Mutations in a minibinder against a DUF6265 protein

The target was a DUF6265 domain-containing protein from Christiangramia.

Target sequence: MKLSIILIITLLFSFNNKYQEPHLNQLQQTENFDWLIGEWLRTNGKKESITTEIWEKASGNLYLGTGLTKKNNEIVFKENLRLLKKGSNWIYEVTGVNADATNFVIQSFSENSFIATNPDNPFPKKIEYVYKDEKLVAVISDEDKKIVFEFKRD

Starting binder sequence: EELTPSQVRNAIYNAKFLLLNMPDDDEPAIKAVLAEMRGLDPASEEFDRVVERHSDLISRTLITAALAVLRRPEHRAAFLDVMD

Predicted complex (target, then binder):
């Protein structure tokens, strides 16, 4: 078996559900990014800081997130995050408190991951989220450098 | 050469984000470069030489953003405050 067993089972399940019961498609439709919903505590952050990410679903086309970093119990960094569907594409939008929004186009996604890019942004140019085994990993990168955020549910 | 207010805010935001989240291995080297530049006139050739000397330590994009902020006295304090 060259494909993963999980991938093969998912494909067969999708075929059967589409083929046999169109109504089940509604019942089994994940909102693509529902694995992201919740409160996340960074486990690999700097020792003097606490970083959290909180995500909620606003609609089938919109997820809202907040990233916070605290040092000495004071917020030292905050950003507002959105996953929004625009036309046929999903956009990962980042807005800092005193900064303009920066948009990353989601190039690919699965039931537990996505990759978003903006080649014109100085850093990062690429954002990747992967959810697995109750852990969330976000990797941001450009051609030279990457930063890894490891989260657990809070 | 003139940055808009939006470009300045974005540069400060990006620099602060980087310093808060970069790997511990890279943080002291970046802080040392920024400390070296702190006493220099941003319009000077010496400032430009320091940037070129360290360009391979930090991506050119990140150095360019930091330099844009540090060239203006009114923005330098806000940026350097991120360094603790």
């Amino acid at each position: 078996m060259k494909l993963s067993i999980i991938l093969i089972i998912t494909l067969l399940f999708s075929f059967n559900n589409k083929y046999q019961e169109p109504h089940l498609n509604q019942l089994q439709q994940t909102e693509n990014f529902d694995w992201l919903i919740g409160e996340w505590l960074r486990t690999n952050g700097k020792k003097e800081s606490i970083t959290t990410e909180i995500w909620e679903k606003a609609s089938g086309n919109l997820y809202l997130g907040t990233g916070l970093t605290k040092k000495n119990n004071e917020i030292v960094f905050k950003e507002n995050l959105r996953l929004l569907k625009k036309g046929s594409n999903w956009i990962y939008e980042v807005t800092g408190v005193n900064a303009d929004a920066t948009n990353f186009v989601i190039q690919s996604f699965s039931e537990n991951s996505f990759i978003a890019t903006n080649p014109d942004n100085p850093f990062p140019k690429k954002i990747e989220y992967v959810y697995k085994d109750e852990k969330l990993v976000a990797v941001i990168s450009d051609e030279d450098k990457k930063i890894v955020f490891e989260f657990k549910r809070d | 050469e003139e940055l808009t207010p939006s470009q300045v805010r974005n540069a400060i935001y990006n620099a602060k984000f980087l310093l808060l989240n970069m790997p511990d291995d890279d943080e002291p080297a970046i802080k040392a470069v920024l400390a070296e530049m702190r006493g220099l006139d941003p319009a000077s050739e010496e400032f430009d030489r320091v940037v070129e000397r360290h360009s391979d330590l930090i991506s050119r994009t990140l150095i360019t953003a930091a330099l844009a902020v540090l060239r203006r006295p009114e923005h330098r304090a806000a940026f350097l405050d991120v360094m603790d």

All structures and binding effects described here were computed, and would need to be confirmed by experiment.

Step 1. Tyr13→His/Met22→His was made in the starting binder. Tyr13, in the first helix, had lain against target Phe77, Glu79, Gly96 and Ala99 and hydrogen-bonded to Glu79, while loop residue Met22 had bonded through its backbone to target Lys46. The variant's predicted grip on the target was far tighter than before, and it became the baseline. Both histidines kept the old contacts, although binder Asp26 lost a salt bridge to target Lys145 and binder Lys31 came near the like-charged target Lys71. The contacts did not explain the gain, and neither mutation could be credited alone.

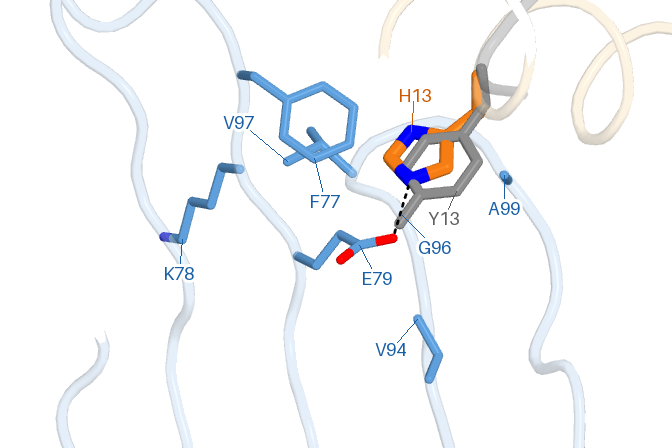
Tyr13→His near target Phe77, Glu79, Gly96 and Ala99, with the old side chain gray, the new one orange and target residues blue. Only one of the repeated predictions is pictured each time, with dashes for its possible hydrogen bonds; a bond that most other predictions lack is treated as absent in the text.

Step 2. Asp24→Val/Arg60→Glu changed residues in the binder's second and third helices that had only grazed target Lys46 and Lys145, respectively. By the prediction, the variant should bind far less tightly than the baseline. Neither new residue held a lasting contact. Removing an acid near one lysine may have cost some attraction, and adding an acid near the other produced no salt bridge.

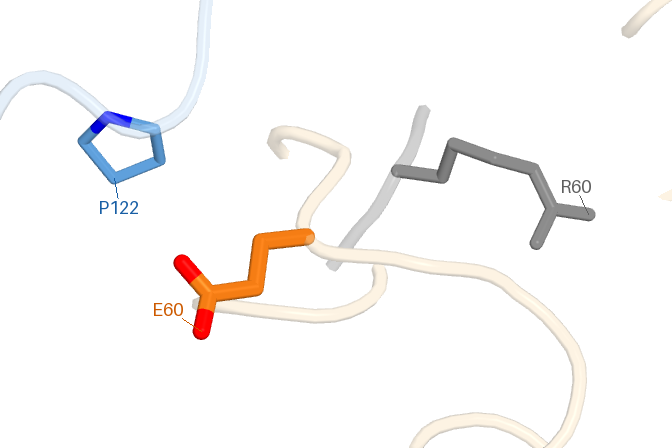
Arg60→Glu with target Pro122, the old binder overlaid on the new pose.

Step 3. Arg9→Tyr/Asp24→Trp replaced an arginine that had rested on target Asn98 and formed a salt bridge with target Asp100, along with the acid near target Lys46. The variant was predicted to bind far worse. It could not be placed reliably on the target, so its contacts were unknown. Both aromatic rings replaced charges that complemented the target, a plausible cause of the loss.

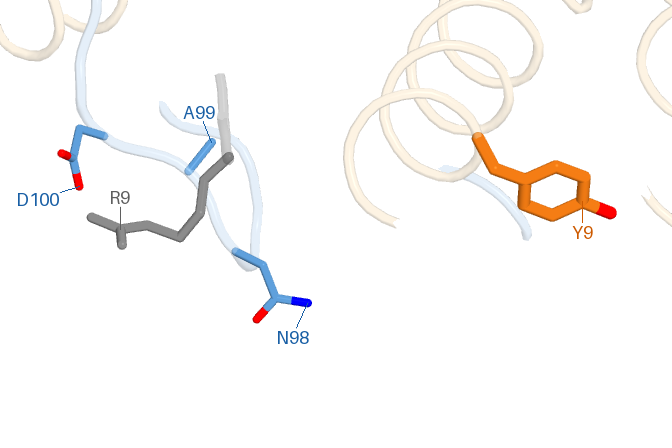
Arg9→Tyr overlaid on the earlier pose, beside target Asn98, Ala99 and Asp100.

Step 4. His13→Asn/Glu27→Lys altered the histidine lying on target Phe77 and Glu79 and a glutamate paired with target Lys46. The modelled grip was far looser than before, and no dependable binding pose emerged. The charge reversal probably set one lysine against another, while asparagine lacked a ring to cover the patch under position 13.

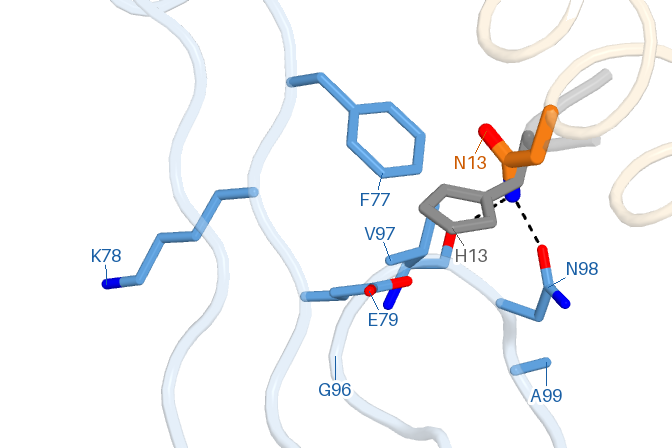
His13→Asn among target Phe77, Glu79, Gly96 and Ala99.

Step 5. In Asn10→Lys/Phe17→Met, the asparagine had hydrogen-bonded to the backbone of target Asp100, and the phenylalanine had sat on target Phe77, Ile140 and Phe149. The variant was expected to bind far less tightly than the baseline. Its position on the target was uncertain. A lost backbone bond or altered hydrophobic packing could have been responsible, and this step did not separate them.

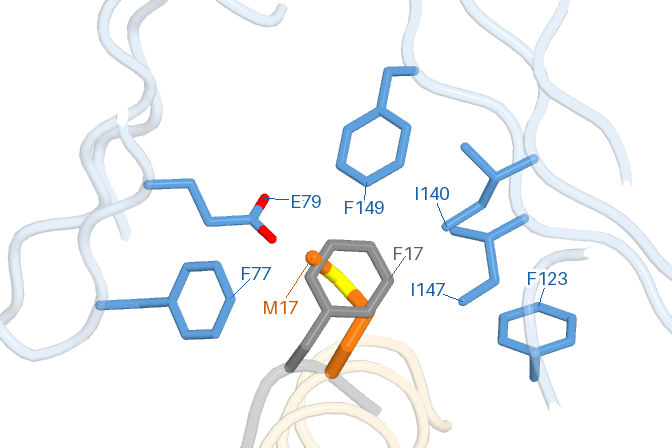
Phe17→Met beside target Phe77, Phe123, Ile140 and Phe149.

Step 6. Arg9→Gln/Leu19→Gly removed the charged partner of target Asp100 and a leucine that had brushed target Lys46. The variant bound far worse in the prediction. Gln9 touched target Ala99 and the Gly19 backbone bonded to target Lys46, but binder Asn10 lost its hydrogen bond and binder His13 left target Gly96 and Ala99. Losing the salt bridge probably loosened this end of the helix, and glycine may have made the helix less stable.

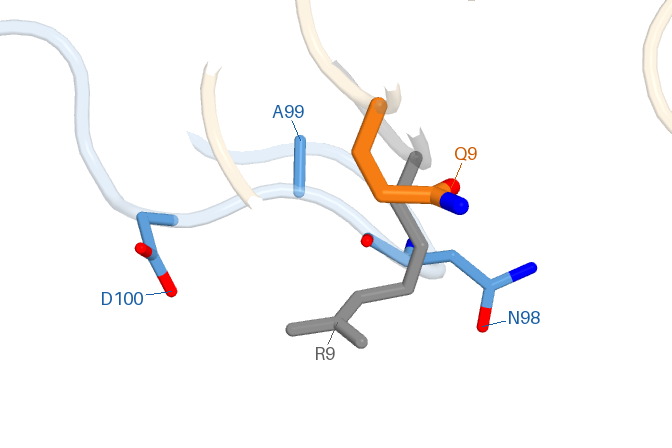
Arg9→Gln next to target Asn98, Ala99 and Asp100.

Step 7. Lys16→Leu/Asp24→Ser replaced a lysine lying across target Phe77 and, again, the acid near target Lys46. The computed grip was far looser than before, with no trustworthy pose. Leucine can ordinarily pack against an aromatic ring, so the loss may have reflected a need for lysine's long, flexible chain or for the charge at position 24.

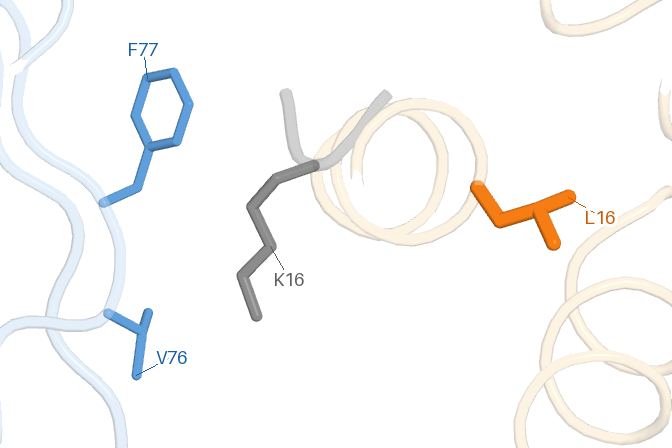
Lys16→Leu overlaid on the earlier pose, by target Val76 and Phe77.

Step 8. Lys16→Leu/Glu27→Phe combined the same mutation over target Phe77 with replacement of the glutamate that had bridged to target Lys46. As modelled, the variant should bind far less tightly than the baseline. Its contacts could not be assigned. Both Leu16 variants also removed an acid near target Lys46, so the leucine's share of the loss remained unclear.

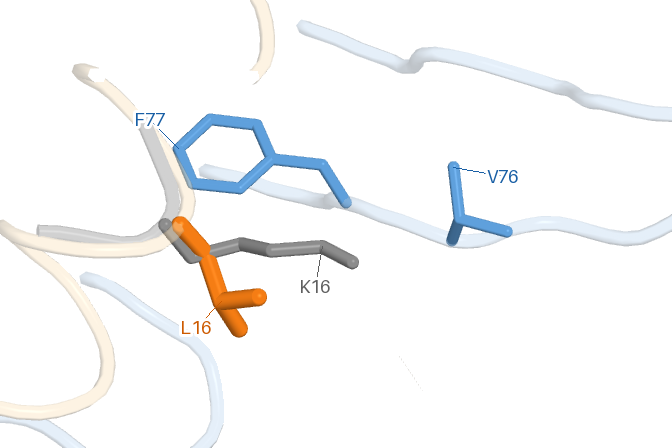
Lys16→Leu with target Val76 and Phe77.

Step 9. His13→Tyr/Leu20→Pro restored the original residue over target Phe77 and Glu79 and replaced a leucine that had covered target Val76 and Phe77. The variant was predicted to bind far worse, and no convincing complex was found. Tyr13 had made the same contacts as histidine in the starting binder, which cast suspicion on proline, a residue that disrupts helical hydrogen bonding. The reversion may also have contributed.

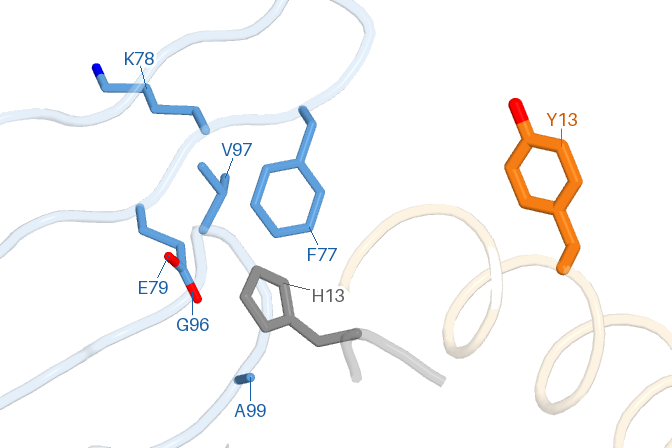
His13→Tyr overlaid on the earlier pose, near target Phe77, Glu79 and Ala99.

Step 10. In Lys16→Ala/Asn21→Trp, the lysine had leaned on target Phe77, and the asparagine had hydrogen-bonded to target Arg42 while touching target Ile147 and Phe149. The predicted grip was far looser than before, and the pose was unresolved. Alanine probably gave up packing, while tryptophan may have been too bulky for a site that had held a small amide.

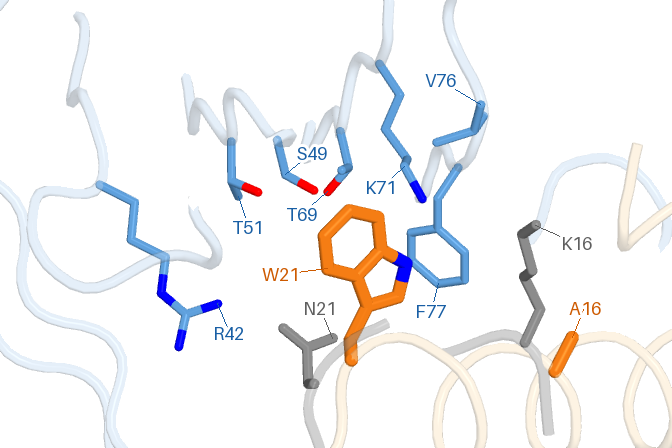
Lys16→Ala/Asn21→Trp overlaid on the earlier pose, with target Arg42, Thr69, Val76 and Phe77.

Step 11. Phe17→Met/Ile63→Ser changed the ring on target Phe77, Ile140 and Phe149 and a loop isoleucine that had touched target Phe123. The variant was expected to bind more tightly than the baseline, and both mutations were carried forward. Met17 kept target Phe77 and Ile140 and exchanged Phe149 for Phe123, while Ser63 made no stable contact. Flexible methionine may have fitted this hydrophobic patch better once the isoleucine was gone. Its acceptance here also suggested that Lys10 had been the main problem in step 5.

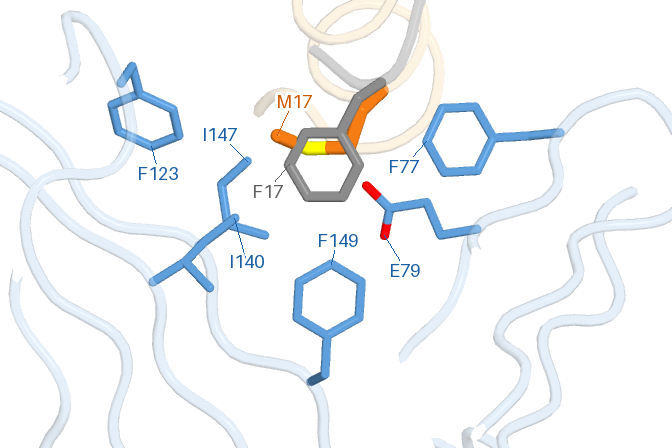
Phe17→Met among target Phe77, Phe123, Ile140 and Phe149.

Step 12. Leu20→Glu/Asn21→Ser altered the leucine on target Val76 and Phe77 and the asparagine on target Arg42, Ile147 and Phe149. The variant was computed to bind far worse than the new baseline. Glu20 formed a salt bridge with target Lys71 but left Phe77, and Ser21 bonded to target Arg42 through its own backbone but lost Ile147. The new ion pair apparently did not repay the lost hydrophobic packing.

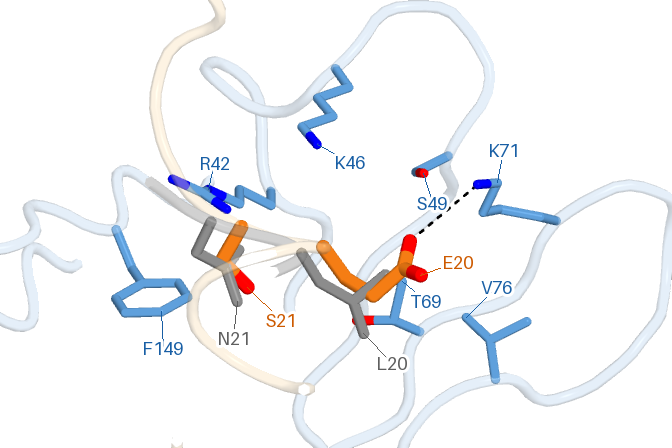
Leu20→Glu/Asn21→Ser near target Arg42, Lys71, Val76 and Phe149.

Step 13. Arg9→Ile/Asn10→Tyr replaced two residues that had held target Asp100, one by a salt bridge and the other by a bond to its backbone. The modelled grip was far looser than before. Ile9 only skimmed target Asn98, Tyr10 reached target Val94, Thr102, Phe104 and Asn121, and binder His13 lost target Ala99. The added packing seemed a poor substitute for polar bonds to this target loop.

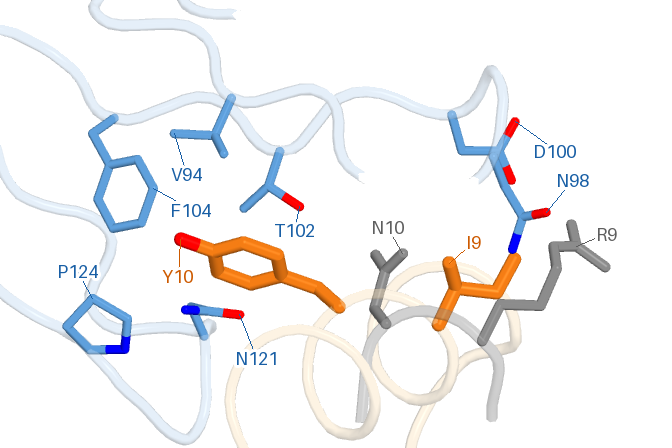
Arg9→Ile/Asn10→Tyr with target Val94, Asn98, Asp100, Thr102 and Phe104.

Step 14. Asn10→Trp/Asn21→Trp enlarged the asparagines that had bonded to the target's Asp100 backbone and to its Arg42. By the prediction, the variant should bind far less tightly than the baseline. Trp10 bonded instead to target Thr102, and Trp21 bonded to target Thr69 while lying on Phe77 and Phe149. Binder His13 lost target Gly96 and Ala99, suggesting that the large rings had shifted the helix.

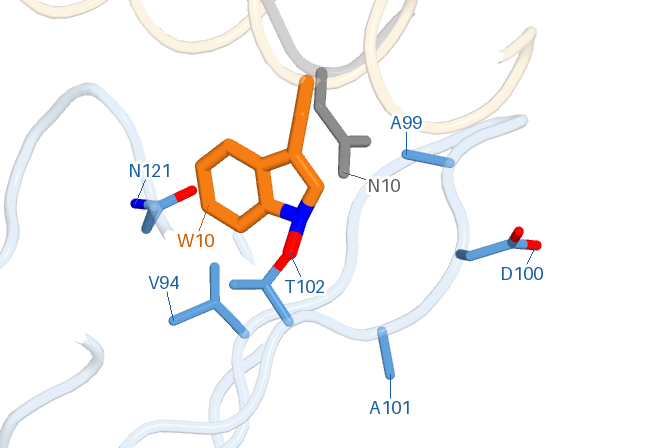
Asn10→Trp beside target Val94, Asp100 and Thr102.

Step 15. His13→Phe/Asn21→Ser changed the hydrogen-bond partners of target Glu79 and Arg42. The variant was predicted to bind far worse, and its placement was too uncertain to show contacts. Unlike histidine or tyrosine, phenylalanine had no side-chain donor for target Glu79, and serine was probably too short to stand in for asparagine.

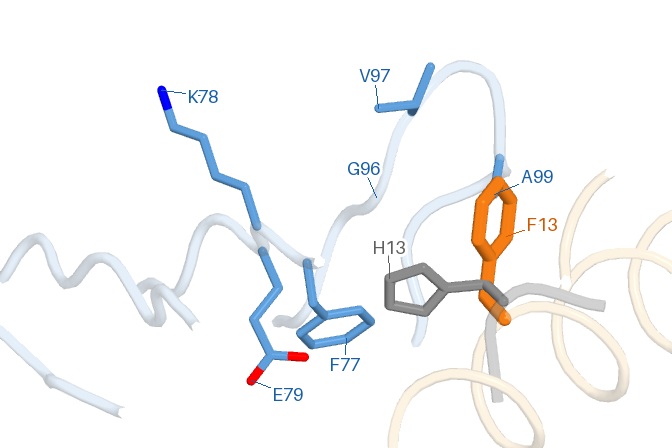
His13→Phe near target Phe77, Glu79, Gly96 and Ala99.

Step 16. In His22→Val/Arg53→Glu, the histidine had bonded through its backbone to target Lys46, and the arginine, in the third helix, had made no persistent target contact. The computed grip was tighter than before, and the variant became the baseline. Val22 kept the backbone bond and Glu53 stayed clear of the target, while binder Leu18 gained target Lys145 and binder Asn21 lost target Phe149. These small shifts did not explain the gain, which may have involved loop shape or overall charge.

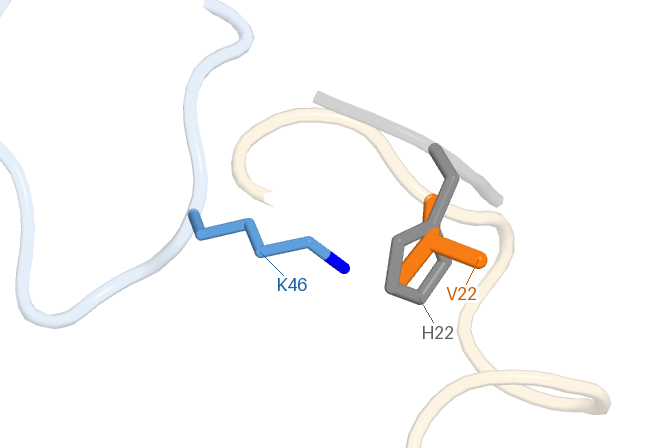
His22→Val next to target Lys46.

Step 17. Leu18→Ile/Asn21→Phe replaced a leucine against target Phe123 and Lys145 and the asparagine on target Arg42 and Ile147. The variant was expected to bind far less tightly than the baseline. Ile18 touched target Phe123 and Ile147, and Phe21 covered target Ile147 and Phe149 without bonding to Arg42. Binder Asn10 also lost its bond to target Asp100, so the new packing probably came at the expense of polar anchors at both ends of the helix.

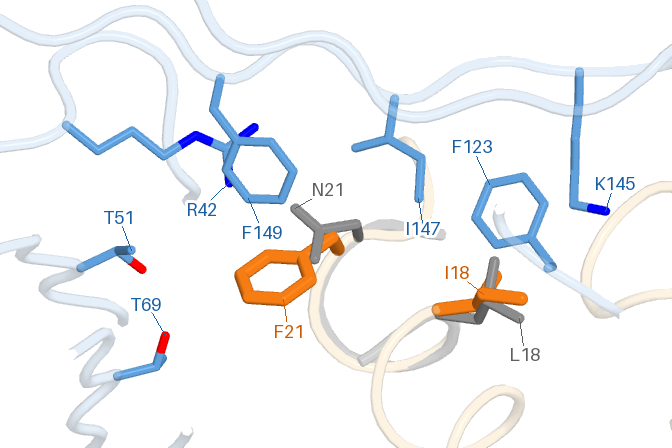
Leu18→Ile/Asn21→Phe among target Arg42, Phe123, Lys145, Ile147 and Phe149.

Step 18. Leu20→Gln/Pro23→Trp changed the leucine seated on target Thr69, Val76 and Phe77 and a loop proline that had just reached target Lys46. The variant bound worse in the prediction. Gln20 made only glancing contacts, Trp23 lay on target Gly45 and Lys46, and binder Asp24 lost the salt bridge it had by then formed with that lysine. As in step 12, a polar residue seemed to cover the leucine's patch poorly.

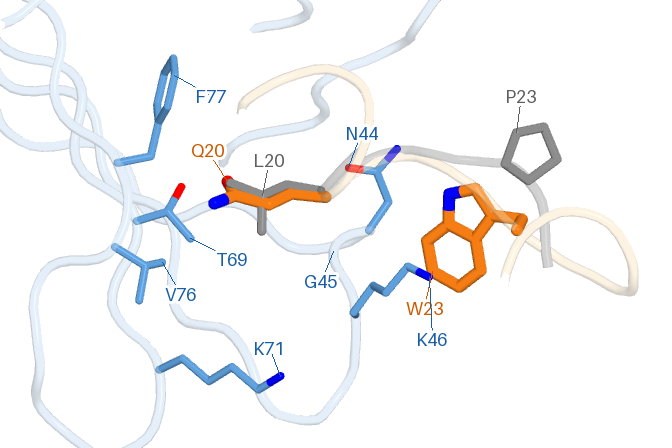
Leu20→Gln/Pro23→Trp with target Gly45, Lys46, Thr69, Val76 and Phe77.

Step 19. Asn14→Leu/Asn21→Gln replaced asparagines that had bonded to the target's Phe123 backbone and to its Arg42. The predicted grip was about as tight as before, and the baseline was kept. Leu14 traded the hydrogen bond for packing against target Phe123, while Gln21 held target Arg42 and Ile147 and added Phe149. Keeping an amide likely preserved the role of position 21, and a few packing losses elsewhere may have offset any gain.

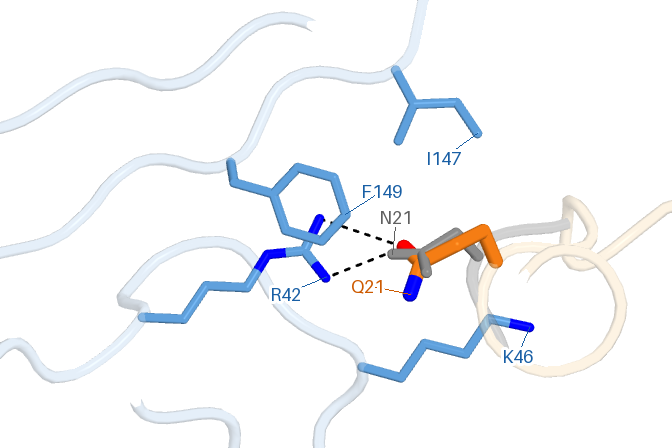
Asn21→Gln beside target Arg42, Ile147 and Phe149.

The best design was the baseline from step 16, which differed from the start by Tyr13→His/Phe17→Met/Met22→Val/Arg53→Glu/Ile63→Ser. It was predicted to bind far better than the starting binder, and its interface was modelled with confidence.

Final binder sequence: EELTPSQVRNAIHNAKMLLLNVPDDDEPAIKAVLAEMRGLDPASEEFDRVVEEHSDLISRTLSTAALAVLRRPEHRAAFLDVMD

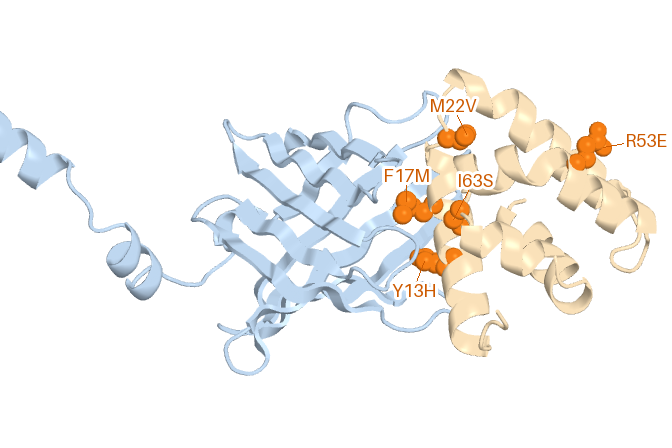
The final complex, with the target pale blue, the binder pale orange and side chains that differ from the start as orange spheres.

The predictions favored a binder whose first helix laid a hydrophobic middle on the target between polar anchors. In the middle, Met17 covered target Phe77, Phe123 and Ile140, flanked by Leu18 on target Phe123 and by Leu20 and the long chain of Lys16 on target Val76 and Phe77. Position 13 suited a ring able to hydrogen-bond to target Glu79, with histidine in the best design.

At one end, the favored anchors were a positive Arg9 and a small, polar Asn10, joined by Ser6, all engaging target Asp100. At the other, they were an amide at position 21 for target Arg42, either asparagine or glutamine, and acids at positions 24 and 27 for target Lys46. Position 22 bonded through its backbone and accepted several side chains.

The predictions disfavored variants with large aromatics at binder positions 9, 10 or 21, polar residues at 20, glycine or proline within the first helix, or the loss of charges facing target Asp100 and Lys46. Extra contacts generally did not make up for a lost anchor. Because mutations were always made in pairs, each of these single-position preferences remained an inference.